Researcher: The target is a DUF6968 domain-containing protein from Polyangium.

Target sequence: MSATMHTQELQWLPPEGGPARTITVTISPPEPQGDMYAAVIDIAGFDEPCTKRIYGADAEQAAELANKTVPALLDLRARGGTLTPTD

Starting nanobody, numbered sequentially along the chain: QVQLVESGGALVQPGGSLRLSCAASGFTIDDYAISWYRQAPGKEREWVAAVLPGDGITSYEDSVKGRFTISRDDARNTVYLQMNSLKPEDTAVYYCARMRLEGWVLKRYWGQGTQVTVSS

Predicted starting complex, target first:
Amino acid sequence: MSATMHTQELQWLPPEGGPARTITVTISPPEPQGDMYAAVIDIAGFDEPCTKRIYGADAEQAAELANKTVPALLDLRARGGTLTPTD
Amino acid sequence: QVQLVESGGALVQPGGSLRLSCAASGFTIDDYAISWYRQAPGKEREWVAAVLPGDGITSYEDSVKGRFTISRDDARNTVYLQMNSLKPEDTAVYYCARMRLEGWVLKRYWGQGTQVTVSS
Repeated sequence: MSATMHTQELQWLPPEGGPARTITVTISPPEPQGDMYAAVIDIAGFDEPCTKRIYGADAEQAAELANKTVPALLDLRARGGTLTPTD
Repeated sequence: QVQLVESGGALVQPGGSLRLSCAASGFTIDDYAISWYRQAPGKEREWVAAVLPGDGITSYEDSVKGRFTISRDDARNTVYLQMNSLKPEDTAVYYCARMRLEGWVLKRYWGQGTQVTVSS
């Protein structure tokens, strides 16, 4: 049982209308990088790709900061459109 | 208790300017994106602008680009919306919101809103 990579699909209805689009959010497990840990957030499906590296002093902090950052990245990219998880 | 309080709304003439404030309490804005939304009479609440924590990257709805500026002051736990070149279609109740994911559903914590009226 591994939880090393998290990927979630969402459906995005853009605020200007048009067909729904599939958004994929991927969060890597934190990995050591120098004296810190880094987690990578990848968001695909919006108008431009979004990749953000999140640093923390340890793995727990890097994961916590990544989880706090994902909603901000989604809100910024969704531009007020609707995001709904798909399972 | 988490609270957001908007202020600065007023009646202004077309072409005028206003600065709205969104004061947060019960949490620090350091780690959160804050967005402004607006709701005109008879319409759904629509997104206006957002500012990310850290880098302070901003995004704007197309009709306000170049006229509105969102900013954050983490030391004062406050987000601002500077609105210039106001037009009658900007008339609305303006809300700020904090974003959070719960089970991959984006949840918003709203303020009570501040009324902006643009009329001659």

Modeller: All structures and binding changes discussed here are computed predictions, unconfirmed by measurement.

Researcher: If the binder carried W104N, would it bind more strongly?

Modeller: No, it is predicted to weaken. Trp104 in CDR3 hydrogen-bonds to target Gln8 and rests against Leu10, Val25, Val70 and Pro85. Asparagine is probably too small and polar for that greasy patch, though the variant cannot be placed reliably.

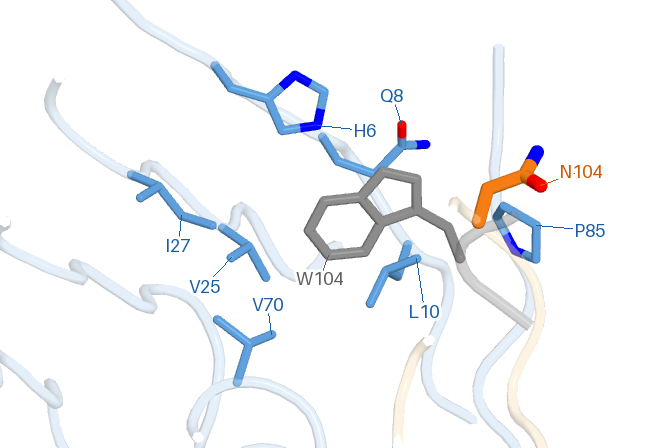
W104N overlaid on the parent pose near target Gln8, Leu10 and Val70, with the old side chain gray, the new one orange and target residues blue. Dashes in these pictures mark polar contacts in a single prediction; the text follows the consensus of the predictions, so the two can differ.

Researcher: Does D31E/L106F favour binding or disfavour it?

Modeller: The prediction disfavours it. Asp31 in CDR1 forms a salt bridge with target Lys68, and Leu106 in CDR3 meets target Pro71 and Asp75. Either larger replacement might fit poorly, but the new geometry is uncertain and their effects cannot be separated.

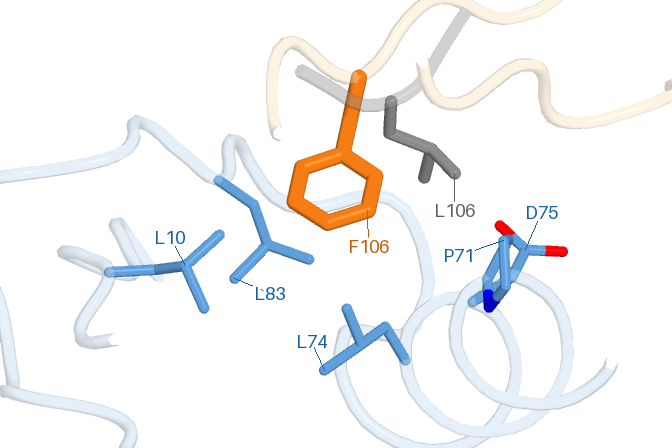
L106F beside target Pro71, Asp75 and Leu83.

Researcher: Should I prioritize L52E/L101Y?

Modeller: No, predicted binding falls. Leu52 in CDR2 touches target Ala72, and Leu101 in CDR3 lies against target Val70, Pro71 and Leu74. A charge or a bulky ring may suit this nonpolar helical surface badly, though no dependable structure shows which matters.

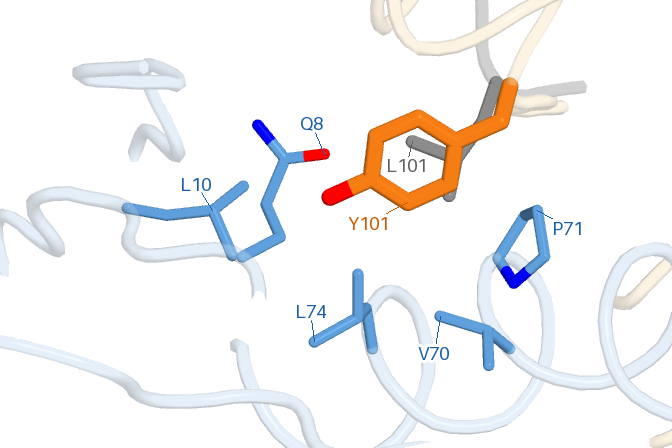
L101Y beside target Val70, Pro71 and Leu74.

Researcher: How does W104H compare with the parent sequence?

Modeller: Its predicted affinity falls short. Histidine's placement is unclear, but its smaller, more polar ring probably cannot cover target Leu10, Val25 and Val70 as tryptophan does.

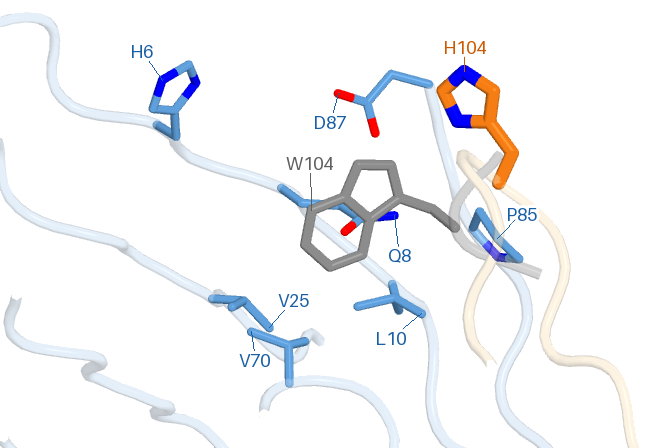
W104H among target Gln8, Leu10, Val25 and Val70.

Researcher: Does R100K/G103P do anything to binding?

Modeller: Yes, it weakens modelled binding. In CDR3, Arg100 only grazes target Pro71 and Gly103 only grazes target Pro85, so contacts explain little. Proline might distort the loop, but the variant's pose is unresolved.

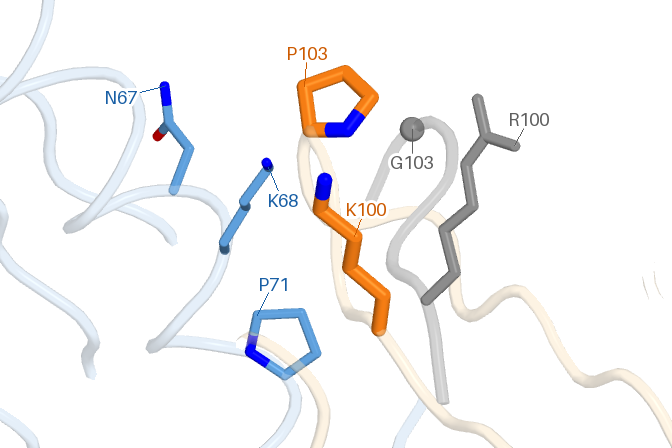
R100K/G103P overlaid on the parent pose near target Asn67, Lys68 and Pro71.

Researcher: Would G54F/M99G make binding stronger?

Modeller: Yes, it is predicted to be much stronger, and this becomes the parent sequence. In CDR2, Gly54 has no stable contact, while Phe54 brushes target Lys68 and Thr69. In CDR3, Met99 leans on target Asp75, whereas Gly99 hydrogen-bonds to it through the backbone.

Binder Ala50, Leu52 and Pro53 gain contacts with the target helix, although Trp104 loses its hydrogen bond and Leu106 leaves target Pro71. Removing methionine may let the helix settle closer, but neither mutation can be credited alone.

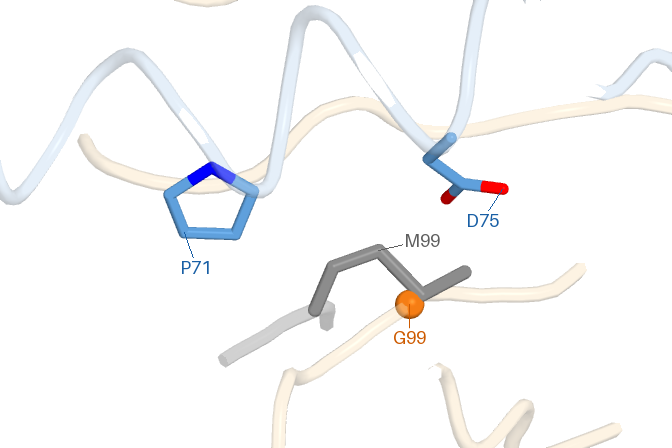
M99G beside target Pro71 and Asp75.

Researcher: Is L106D favourable or unfavourable?

Modeller: Strongly unfavourable, by prediction. Binder Leu106 now sits against target Asp75 and Leu83, with a backbone hydrogen bond to the latter. The variant has no trustworthy pose, but aspartate would plausibly lose that packing and repel the target's Asp75.

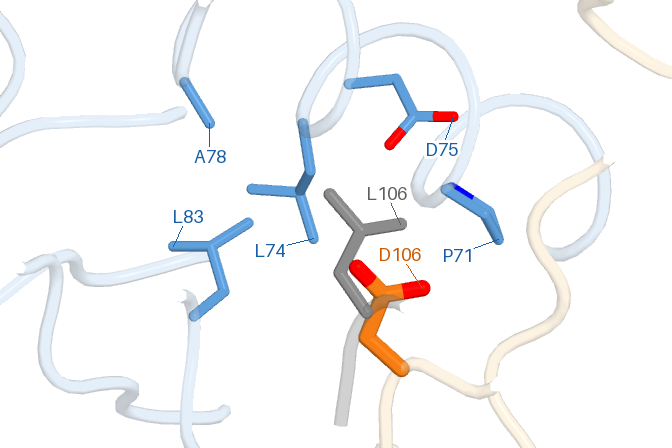
L106D near target Leu74, Asp75 and Leu83.

Researcher: Does L52F/R108K deserve priority?

Modeller: No, expected binding drops. Binder Phe52 keeps leucine's contacts with target Ala72, Leu73 and Leu76 and adds Lys52. In CDR3, Lys108 retains arginine's salt bridge to target Asp75 but loses its hydrogen bonds to the backbone of Gly80 and Gly81. Binder Leu106 also loses its backbone bond. These losses may outweigh the added packing.

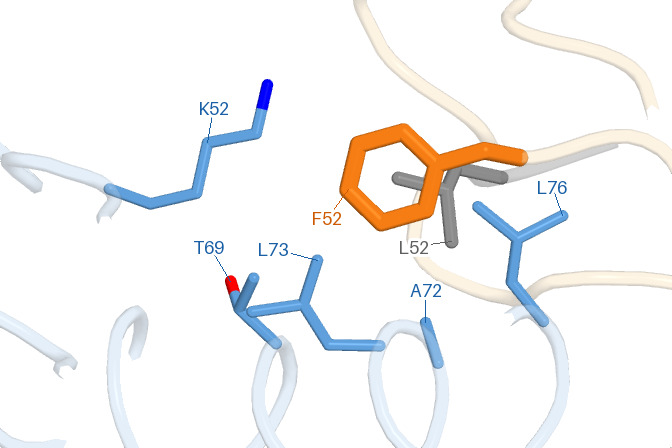
L52F near target Lys52, Ala72, Leu73 and Leu76.

Researcher: How does R108N measure up to the parent sequence?

Modeller: It falls far short in computed affinity. Binder Asn108 makes no lasting contact, probably because it is uncharged and too short to link target Asp75 with the glycine loop. Binder Gly99 loses its hydrogen bond too.

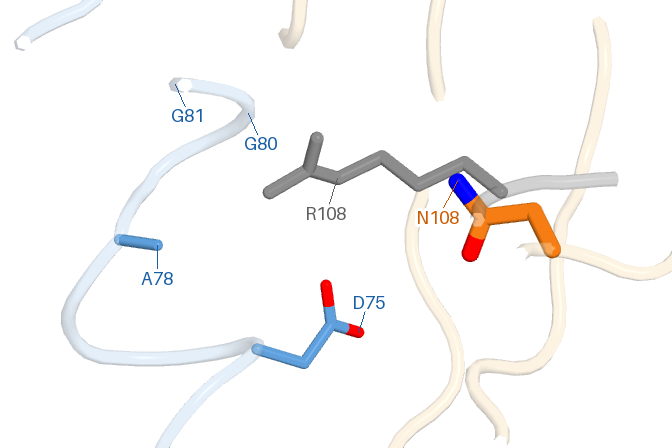
R108N near target Asp75, Gly80 and Gly81.

Researcher: Does L52F alone have any effect?

Modeller: Yes, it strengthens predicted binding and joins the parent sequence. The ring again reaches target Lys52 while covering Ala72, Leu73 and Leu76, and binder Trp47 gains target Gly80. That apparently outweighs binder Ala50 and Ser59 leaving target Leu76, and binder Arg108 losing its bond to target Gly80. It also implicates R108K in the earlier pair's decline.

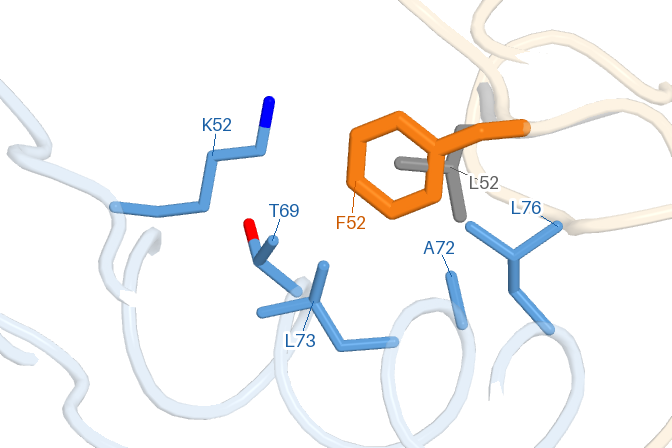
L52F beside target Lys52, Thr69, Ala72 and Leu76.

Researcher: If the binder carried A33T, would it bind more tightly?

Modeller: Yes, it is expected to, and the mutation is carried forward. Ala33 in CDR1 simply touches target Ala72. Threonine hydrogen-bonds to that residue's backbone and also reaches target Asp75 and Leu76, so its hydroxyl and methyl both seem useful. Binder Arg108 regains its bond to target Gly80, while binder Trp104 loses contact with target Leu74.

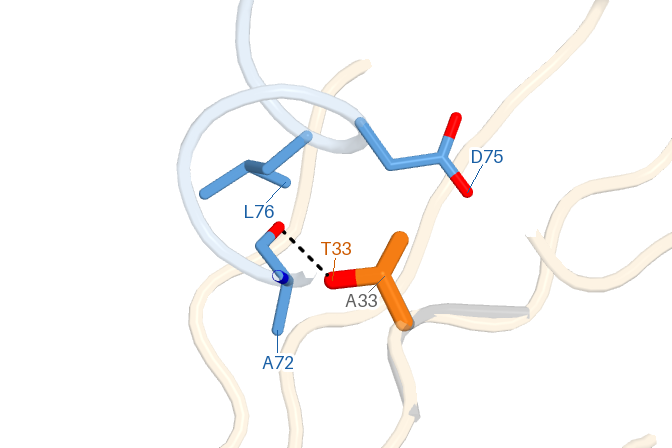
A33T beside target Ala72, Asp75 and Leu76.

Researcher: Does S35R/R108T help binding or hinder it?

Modeller: It greatly hinders modelled binding, leaving no reliable pose. Ser35 in CDR1 only skims target Asp75, and arginine may crowd that spot. Threonine probably cannot replace binder Arg108's salt bridge and hydrogen bonds. Either or both could be responsible.

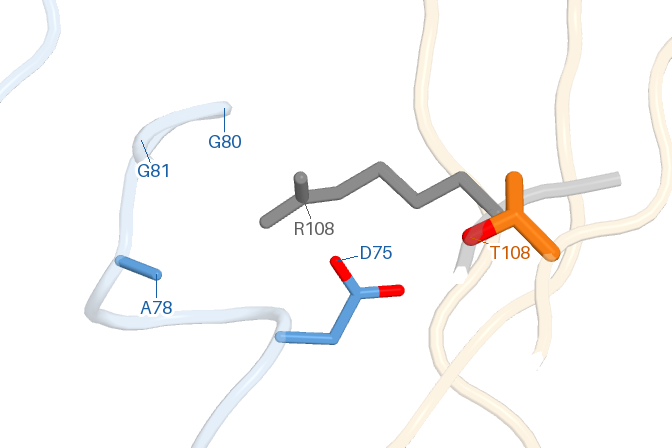
R108T overlaid on the parent pose near target Asp75, Gly80 and Gly81.

Researcher: Should I prioritize R108K by itself?

Modeller: No, predicted binding falls sharply. The variant's placement is uncertain, but positive charge alone seems insufficient. Arginine's broad guanidinium group can engage target Asp75, Gly80 and Gly81 together, which lysine's amine is unlikely to manage.

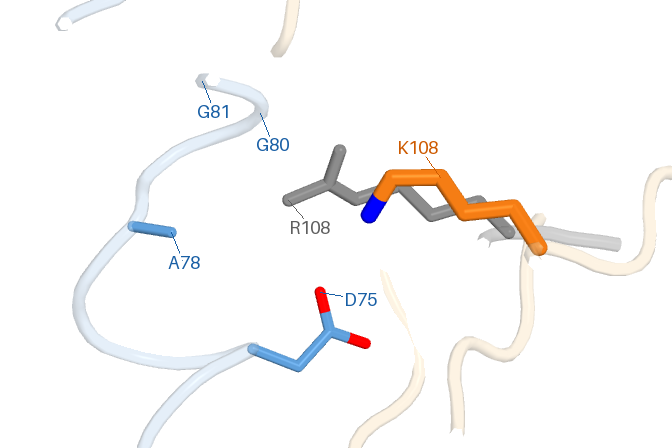
R108K overlaid on the parent pose near target Asp75, Gly80 and Gly81.

Researcher: How does L101V compare with the parent sequence?

Modeller: Its computed affinity is far lower. Binder Leu101 touches target Pro71 and Leu74, while the shorter valine reaches only Pro71. Binder Phe54 and Val105 also lose packing and Leu106 loses its backbone bond, suggesting that the disturbance spreads.

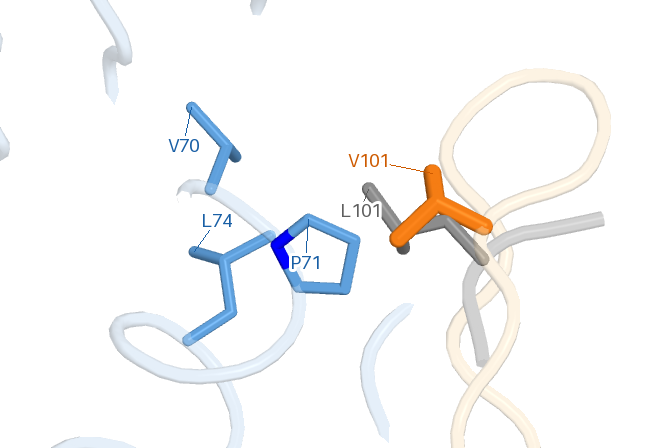
L101V near target Val70, Pro71 and Leu74.

Researcher: Does S35Q change binding at all?

Modeller: Yes, it is predicted to weaken it greatly. Glutamine presses against target Asp75 and hydrogen-bonds to it, where serine hardly makes contact, so the contacts do not explain the loss. Fitting a longer polar side chain beside an already surrounded aspartate may be costly.

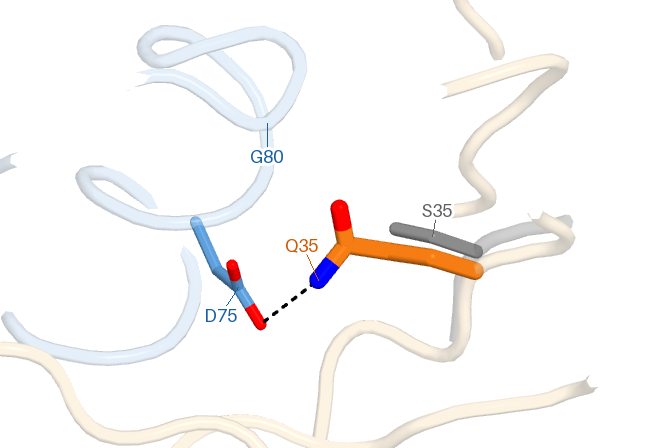
S35Q near target Asp75 and Gly80.

Researcher: Would W104D strengthen binding?

Modeller: No, modelled binding is much weaker. Binder Trp104 still covers target Gln8, Leu10, Val25, Val70 and Pro85. Aspartate cannot be placed with confidence, but like asparagine and histidine it offers less nonpolar surface, and burying its charge is probably a further penalty.

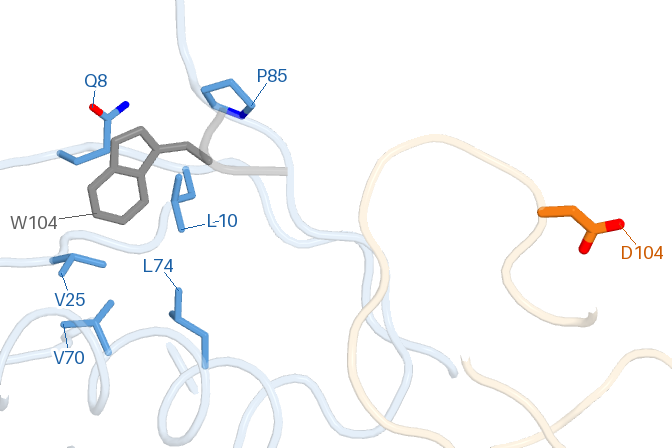
W104D overlaid on the parent pose near target Leu10, Val25, Val70 and Pro85.

Researcher: Which design is best overall?

Modeller: The A33T/L52F/G54F/M99G variant, which has a confidently modelled interface and is predicted to bind far better than the start.

Its sequence: QVQLVESGGALVQPGGSLRLSCAASGFTIDDYTISWYRQAPGKEREWVAAVFPFDGITSYEDSVKGRFTISRDDARNTVYLQMNSLKPEDTAVYYCARGRLEGWVLKRYWGQGTQVTVSS

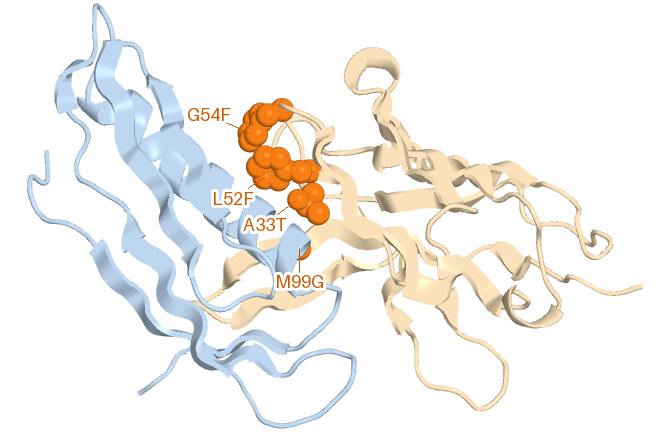
The whole final complex, with the target pale blue, the binder pale orange and the side chains changed by A33T/L52F/G54F/M99G as orange spheres.

Researcher: What does this target want from a binder?

Modeller: The predictions favour a close fit around the target helix bearing Ala72, Asp75 and Leu76. On the binder, that means threonine at 33 to hydrogen-bond to the helix, phenylalanine at 52 to cover it, and arginine at 108 to link target Asp75 with the following loop. Binder Phe54 and Gly99 are supported only as a pair.

They also favour keeping CDR3's large hydrophobic residues: Leu101 reaching target Leu74, Trp104 covering the patch around target Val25, and Leu106 alongside target Leu83. They argue against smaller polar residues at binder position 104, aspartate at 106, a shorter side chain at 101, a longer one at 35, and even the conservative lysine at 108.